# Side-chain changes in a minibinder against an IPExxxVDY family protein

## The starting design

The starting design was an 85-residue minibinder that lay along an extended segment near the N-terminus of its target, an IPExxxVDY family protein from Bacteroidota. The target sequence may represent one domain of that protein. All structures and effects on binding were predicted by computation, and none was measured.

Target sequence: MSAKKIKLVVPPPQFTLIAISCFETLHKFVWLANSHLNLQLSESDALKMPSVDVGLKEVDGLIEFPLFRDEVSNPEITFLVVKNRIDRQSLLKELHNIDYLFIIKEFHKGFDSDVICQRLKTIPGVMAAIPVDPTKLGSLNHILNS

Starting binder sequence: GPIPYVFELELTVEELETAKPGDVYPLDVLYDGGKIPDPKAYIDRVEEDPDDPDKYEVFLIIRNKGRKIAVYTLDIDLNKDYEVQ

Backbone model:
């Protein structure tokens, strides 16, 4: 019996993006999401973006958008929550009035995320949970896939 | 957007026959666009066909530096001895 080489052609993950308007703080929203959706979201490395508030010739530094991640509740899904607004800068400019981005990264074809969207609407403090075209993630897809 | 990746996993029949949750295998990168420096396959679970003990599925989680980047299912038929890849 010899060793065999098996090629794994890995399809790209599918994303669901849900815009969350919520009057609770990020940590409280995450705590509520964990309890109501039976998730294990925990703090992860923040998304670092350049500050575009240039008063001089140089950038003042990086703005960090807090990120929570659950890679353990479901082997075929990664859940992500990121704060969309820091100071006067939004992570997704098109969604400037949105507090949090709830992102579902699905690795297995055919998983239905509609149940999660409906359950998000039931979380105390959530004023809106709106599915958004995931192409709005744009260049962030590369960061989220790393 | 997401770019399809192509990895290569090298296993012997013995490795497949003894596969269990938690086993870890390095992957060779055949195509990744230059972005996946250290991919590894982790066995998440093994599910046997209830009607055929020589057929089973090995569910893989592919990670890069600890981050889950993909899942993949191997369909194994021991009677074909890797004749069906």
């Amino acid at each position: 019996m010899s060793a065999k080489k098996i090629k794994l052609v890995v399809p790209p993950p599918q994303f669901t993006l849900i815009a969350i308007s919520c009057f609770e703080t990020l940590h409280k929203f995450v705590w509520l999401a964990n309890s109501h959706l039976n998730l294990q979201l925990s703090e992860s490395d923040a998304l670092k973006m350049p500050s575009v508030d240039v008063g001089l010739k140089e950038v003042d530094g990086l703005i960090e958008f807090p990120l929570f991640r659950d890679e353990v509740s479901n082997p075929e899904i990664t859940f992500l929550v990121v704060k969309n607004r820091i100071d006067r800068q939004s992570l997704l400019k098109e969604l400037h009035n949105i507090d949090y981005l709830f992102i579902i990264k699905e690795f297995h074809k055919g998983f239905d995320s509609d149940v999660i969207c409906q359950r998000l609407k039931t979380i105390p403090g959530v004023m809106a949970a709106i599915p958004v075209d995931p192409t709005k993630l744009g260049s962030l897809n590369h960061i989220l896939n790393s | 957007g997401p770019i399809p990746y192509v990895f290569e996993l090298e296993l012997t029949v013995e490795e497949l026959e003894t596969a269990k949750p938690g086993d870890v295998y390095p992957l060779d990168v055949l195509y990744d666009g230059g972005k996946i420096p250290d991919p590894k396959a982790y066995i998440d679970r093994v599910e046997e066909d209830p009607d055929d003990p020589d057929k089973y599925e090995v569910f893989l989680i592919i990670r890069n530096k600890g981050r889950k980047i993909a899942v993949y299912t191997l369909d194994i038929d021991l009677n074909k001895d890797y004749e069906v890849q």

The binder's first strand and the loop before it paired with this segment, with backbone hydrogen bonds from binder Y5, F7, L9 and L11 to target V10, L8, I6 and K4, respectively. From the binder's sixth strand, A70, Y72 and L74 rested against target V10, L8 and I6.

A second patch centered on the target loop around P75. Binder K68 hydrogen-bonded to the backbone of target E71, N74, P75 and I77, with binder D44, I61, R63 and V71 making contacts nearby. Each mutant was compared with the parent sequence, meaning the best design up to that point.

## L74N

L74N was disfavored by the calculation. Binder L74, in the sixth strand, had rested against target I6, whereas the asparagine made no consistent contact with the target. A polar amide is probably a poor substitute for leucine beside this hydrocarbon side chain. The starting design remained the parent sequence.

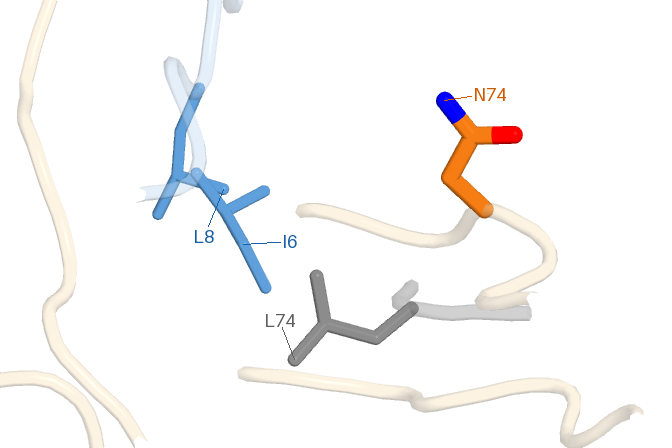
Binder L74N beside target I6 and L8, with the old side chain in gray, the new one in orange and target residues in blue. Dashes in these pictures mark polar contacts in a single prediction; the description keeps to bonds found in a majority of the models.

## F7Y and V71M

The mutant carrying F7Y and V71M came out far behind in the prediction. In the binder's first strand, Y7 preserved the backbone bond to target L8 and the contact with V10. In the sixth strand, M71 lost the valine's contacts with target E76 and F107.

Binder Y72 gained a bond to the target V9 backbone, but binder I61 left target P75, and binder R63 and K68 lost their bonds to target E71. The longer methionine may have unsettled the loop patch, although this mutant could not separate the changes. Neither was kept.

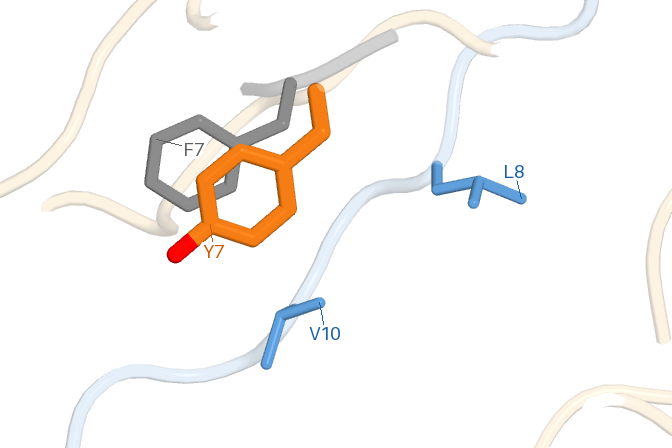
Binder F7Y with target L8 and V10.

## K68I

The calculation strongly disfavored K68I, and it was discarded. Binder K68 had bonded to the backbone of the target loop while lying against target E71 and F107. With isoleucine, the binder could not be placed reliably. Lysine's amino group can donate hydrogen bonds to several carbonyl oxygens at once, and losing that ability probably removed an anchor.

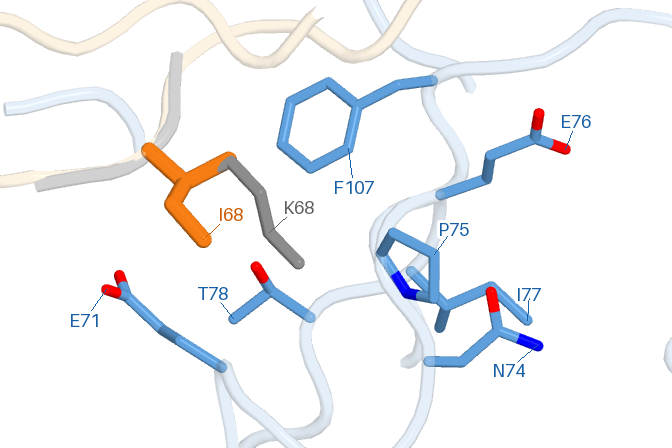
Binder K68I, laid onto the earlier design's pose, with target E71, N74 through T78, and F107.

## L9Y and D44Q

Together, L9Y and D44Q fell far behind in the prediction and were dropped. Binder L9 had paired with the target I6 backbone and touched L8, while binder D44, in the fourth strand, had lain against target P75. The mutant's position on the target was uncertain, so no new contacts could be assigned. Tyrosine may have crowded the paired strands, but the glutamine could also have contributed.

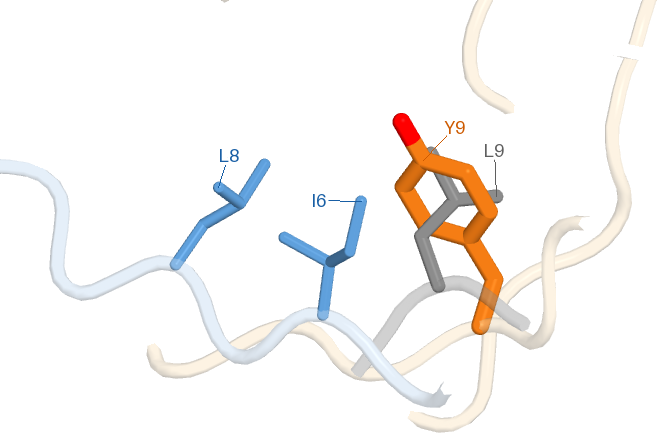
Binder L9Y with target I6 and L8.

## Y5I and F7E

Y5I with F7E was heavily disfavored by the calculation. Binder I5 lost the backbone bond to target V10, and E7 only grazed target I6, K7 and L8. Binder V6 took over the backbone bond to target L8, which suggested that the strand pairing had slipped. A carboxylate would be ill suited to the nonpolar site that F7 had occupied beside target V10, though its effect was not isolated. The parent sequence was unchanged.

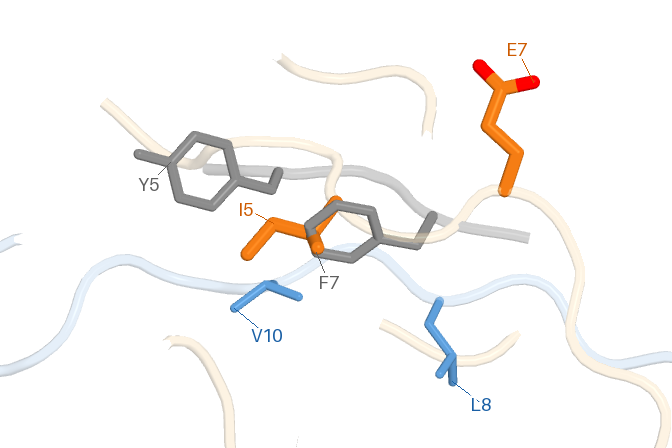
Binder F7E and Y5I with target L8 and V10.

## K68E

K68E came out well behind in the prediction, by a large margin, and was not retained. The lysine's bonds to the target loop backbone gave way to a complex with no dependable arrangement. Glutamate cannot normally donate those bonds, and it would bring negative charge near target E71 and E76. Since uncharged isoleucine had also fared very poorly, loss of the lysine's amino group was the simplest shared explanation.

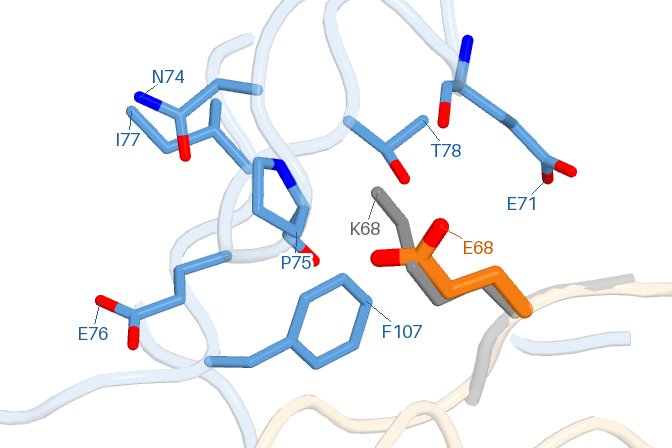
Binder K68E, superimposed on the earlier design's pose, with target E71, N74 through T78, and F107.

## L11F and R67D

The calculation weighed heavily against the combination of L11F and R67D. Binder L11, at the end of the first strand, had paired with the target K4 backbone. Binder R67, in the sixth strand, had hydrogen-bonded to target S44 and touched R69 and S146.

Aspartate might have relieved the repulsion between the two arginines, yet no trustworthy placement emerged. Either the bulkier phenylalanine or the loss of arginine's reach could have been responsible. Both changes were set aside.

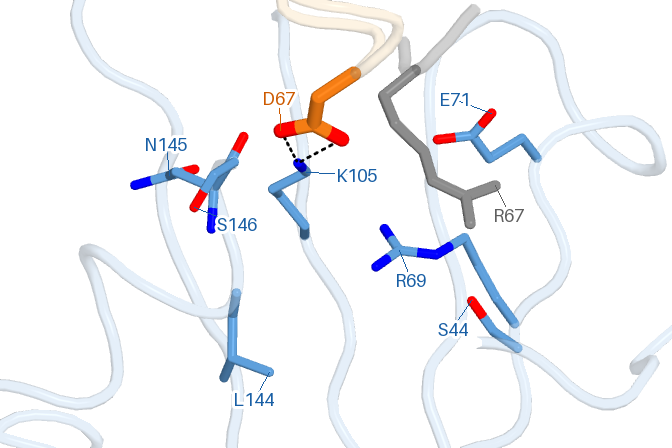
Binder R67D with target S44, R69, E71, K105 and L144 through S146.

## P2L and Y82F

The P2L and Y82F mutant came out behind in the prediction. Near the binder's N-terminus, leucine kept the proline's contact with target P12 and also reached P13, N141 and H142. In the C-terminal loop, F82 still touched target K4 but lost the hydrogen bond made through its own backbone, and binder I61 left target P75. The wider contact at position 2 thus brought no net benefit in this pairing, and neither change was adopted.

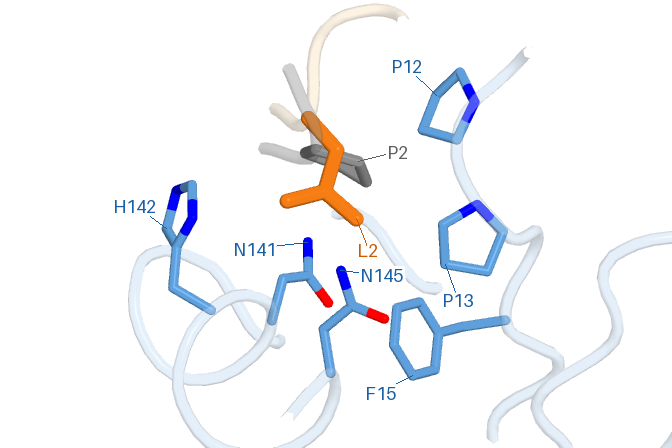
Binder P2L with target P12, P13, F15, N141, H142 and N145.

## F7Y

On its own, F7Y was disfavored by the calculation and was not kept. Like phenylalanine, the tyrosine paired with the target L8 backbone and touched V10, so the contacts did not explain the result. Its hydroxyl may have been costly to bury. The loss was smaller than with F7Y and V71M together, suggesting that the methionine had added a penalty there.

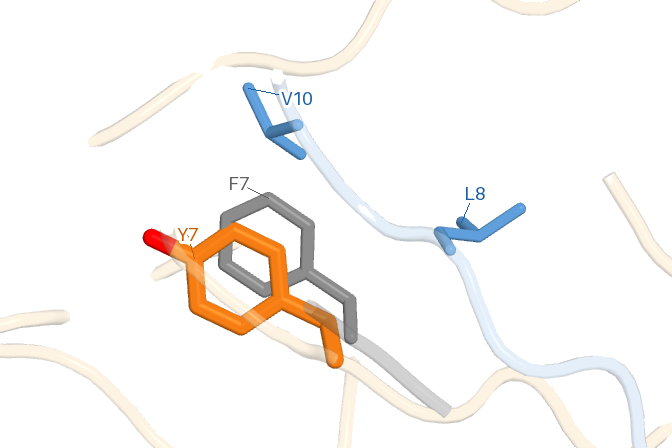
Binder F7Y next to target L8 and V10.

## L9Y and V71A

Combining L9Y with V71A put the mutant far behind in the prediction, and it was discarded. Binder L9 had met target I6 and L8, and binder V71 had met target E76 and F107, but the mutant could not be positioned with any certainty. Both mutants containing L9Y behaved this way, casting suspicion on the large ring without isolating it. Alanine may also have been too short to replace valine.

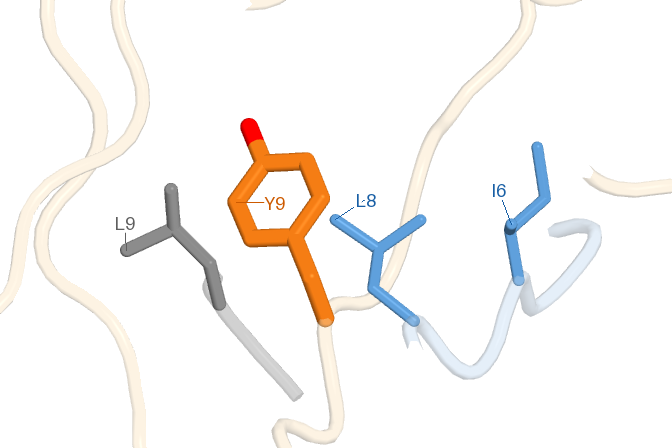
Binder L9Y beside target I6 and L8.

## E8M and D81E

E8M with D81E came out about level with the parent sequence in the prediction. In the binder's first strand, M8 extended the glutamate's contact with target K5 to I6 and K7. Binder E81 formed a salt bridge with target K4, which the shorter loop aspartate had only brushed. These gains may have been offset by removing a negative charge from beside target K5. The changes were not carried forward.

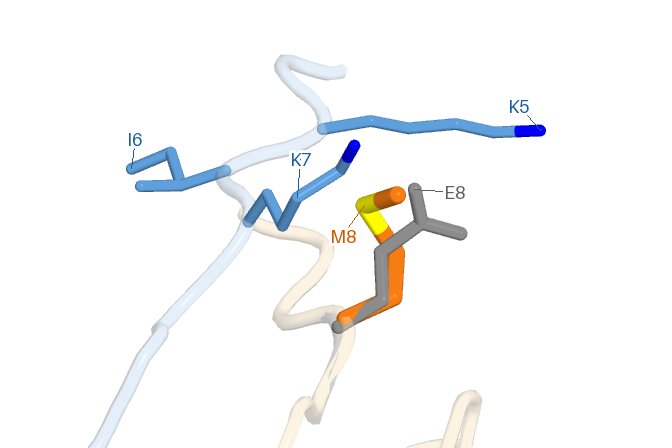
Binder E8M with target K5, I6 and K7.

## I3P

I3P was favored by the calculation and became the new parent sequence. Neither isoleucine nor proline at this position in the binder's N-terminal loop made lasting contact with the target, and the salt bridge between binder R63 and target E71 disappeared. The contacts therefore did not account for the gain. Proline restricts backbone motion and may have steadied the segment leading into the first strand.

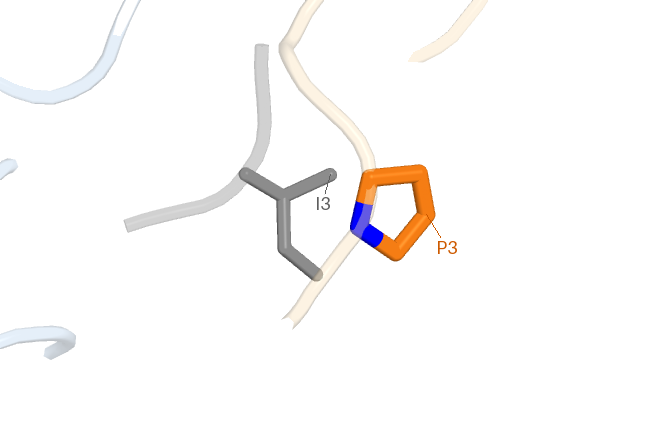
Binder I3P, with no target residue close enough to be drawn.

## L74F

L74F was strongly disfavored by the calculation, leaving the I3P parent sequence in place. The phenylalanine kept the contact with target I6 and added L8, but binder E8 lost target K5, and binder I61 and K68 no longer rested against target P75. The larger ring may have shifted the binder. Taken with L74N, this suggested a site that needed a nonpolar side chain of about leucine's size.

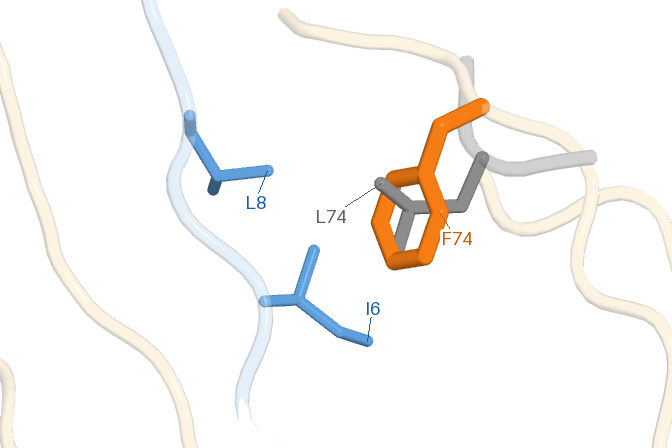
Binder L74F with target I6 and L8.

## Y5T and D44H

The mutant with Y5T and D44H came out ahead in the prediction, and both changes joined I3P in the parent sequence. Binder T5 kept the tyrosine's backbone bond and contact with target V10. H44 settled against target P75, which the aspartate had only skimmed in the preceding parent sequence.

Binder F59 gained target P75 and E76, and binder I69 gained target V10, while binder Y72 left target V10 and binder K68 lost a backbone bond to target K105. Threonine suits an extended backbone, and histidine offers proline a flat ring without adding negative charge near the acidic loop. Either could have produced the gain.

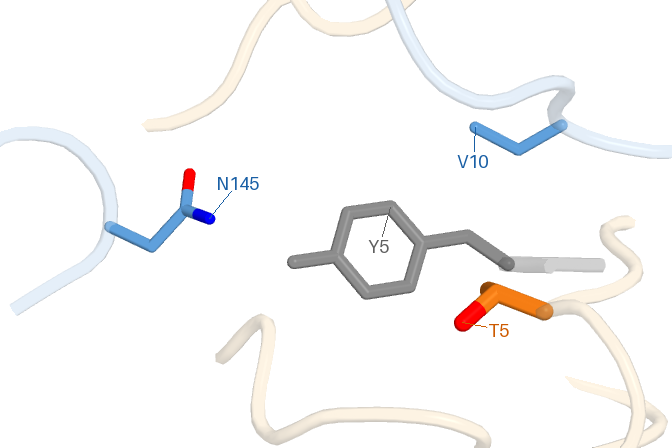
Binder Y5T with target V10 and N145.

## F59H and E83A

The calculation disfavored F59H with E83A, and neither was retained. In the binder's fifth strand, H59 lost the phenylalanine's contacts with target P75 and E76. In the C-terminal loop, E83 had been marginally in contact with target K7, whereas A83 touched I6. Binder Q85 also lost its backbone pairing with target K7 and its contact with L8. The smaller, more polar ring, the rearranged tail or both may have mattered.

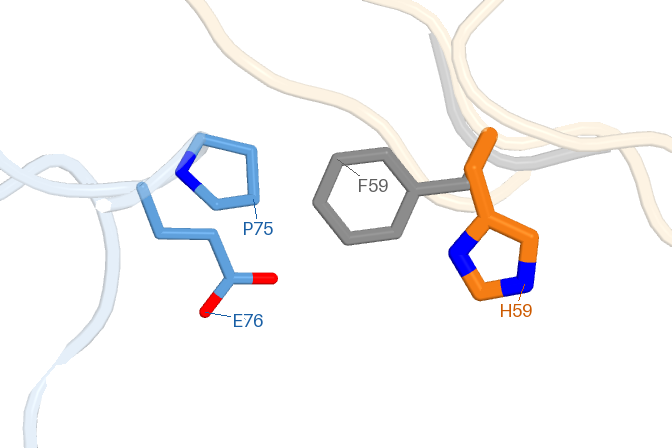
Binder F59H with target P75 and E76.

## A70G

A70G trailed the parent sequence in the prediction and was dropped. Binder A70 had rested against target V10, whereas glycine only grazed target F107. Binder I69 also left target V10, and binder D77 lost a backbone bond to target K4. New contacts, including a salt bridge from binder R67 to target D45, did not compensate. Removing the methyl group probably left a gap and made the sixth strand more flexible.

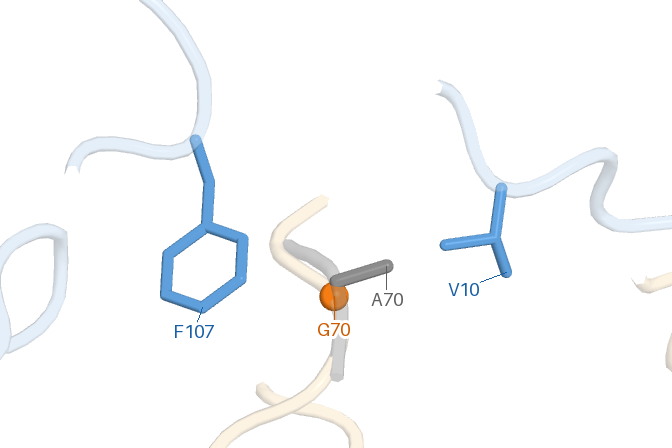
Binder A70G with target V10 and F107.

## F59K and Y72K

F59K with Y72K was disfavored by the calculation. Binder K59 exchanged the ring's contacts with target P75 and E76 for a salt bridge to E76. K72 kept a bond to the target V9 backbone and touched V10, but lost the tyrosine's packing against L8 and V9. Among other shifts, binder T5 and I69 left target V10. The salt bridge apparently did not repay the loss of aromatic surface, although the two changes were not separated. Neither was kept.

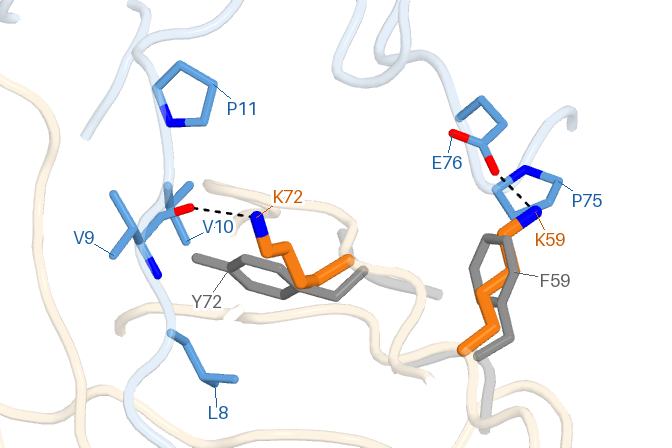
Binder Y72K and F59K with target L8 through P11, P75 and E76.

## V58I

The calculation showed no clear preference for or against V58I. Neither side chain at this fifth-strand position engaged the target consistently, although binder L16 gained a contact with target K4. A conservative change away from the interface was evidently tolerated, and the parent sequence stayed as it was.

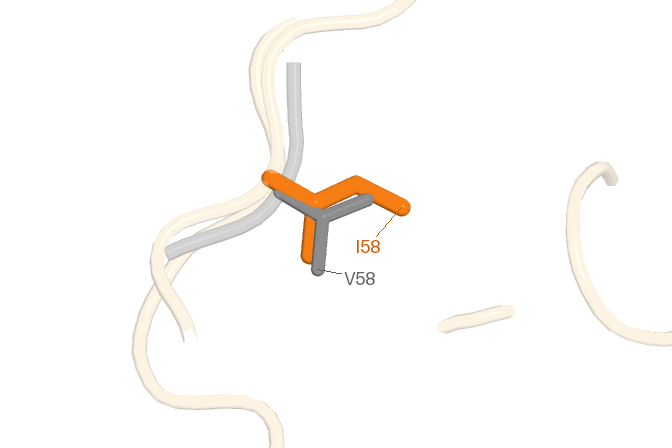
Binder V58I, with no target residue near enough to be shown.

## V6I and Y82F

V6I together with Y82F came out behind in the prediction and was not adopted. Binder I6, like the valine, only brushed target K7, L8 and V9. F82 kept the tyrosine's contact with target I6 and added K4. However, binder L78 lost its backbone bond to target K4, binder Q85 left target L8, and binder I69 left target V10. Both mutants containing Y82F lost a bond to target K4, hinting that tyrosine helped position the tail, but the change was never tested alone.

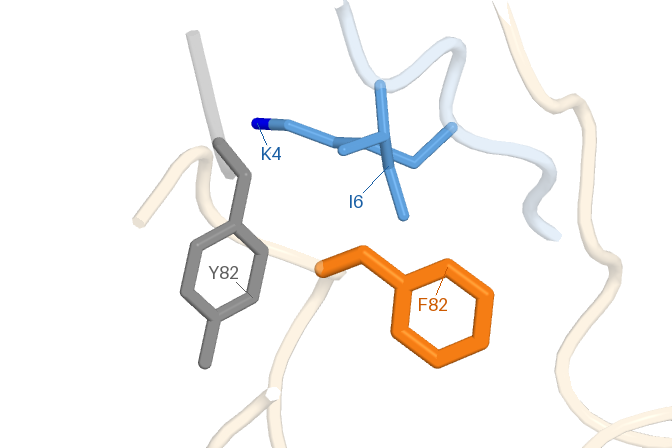
Binder Y82F with target K4 and I6, with the old binder laid onto the new pose.

## The final design and the target's preferences

The best design carried I3P, Y5T and D44H. It came out far ahead of the starting design in the prediction, and its interface was modelled with confidence.

Final binder sequence: GPPPTVFELELTVEELETAKPGDVYPLDVLYDGGKIPDPKAYIHRVEEDPDDPDKYEVFLIIRNKGRKIAVYTLDIDLNKDYEVQ

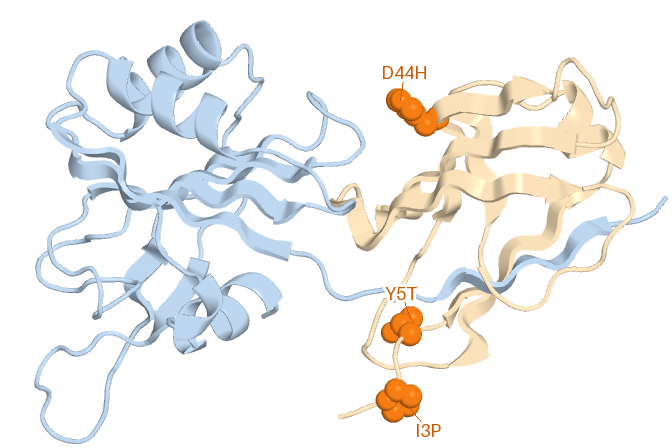
The whole final complex, with the target in pale blue, the binder in pale orange and side chains that differ from the start as orange spheres.

The predictions favored a binder that paired with the target's N-terminal strand through the backbones of binder T5, F7, L9 and L11, with binder V13 and Q85 adding pairing to target S2 and K7. Around target I6, L8 and V10, they favored closely fitted, largely nonpolar side chains. Binder F7, A70 and L74 had the most direct support, since single changes at each were disfavored. Leucine at position 9 and tyrosine at 72 and 82 were supported only by paired changes.

At the target loop around P75, the predictions most strongly favored lysine at binder position 68, which bonded to the loop backbone. They also favored designs with H44 and F59 against target P75 and V71 against target E76 and F107, although none of these was varied alone. Away from the interface, they favored proline at binder position 3.

The calculations argued against replacing binder K68, adding polar groups at positions 7 or 74, enlarging position 74 or removing the methyl group at 70. Extra contacts and new salt bridges did not by themselves improve predicted binding. The favored designs preserved the strand pairing, the lysine anchor and the nonpolar fit around them.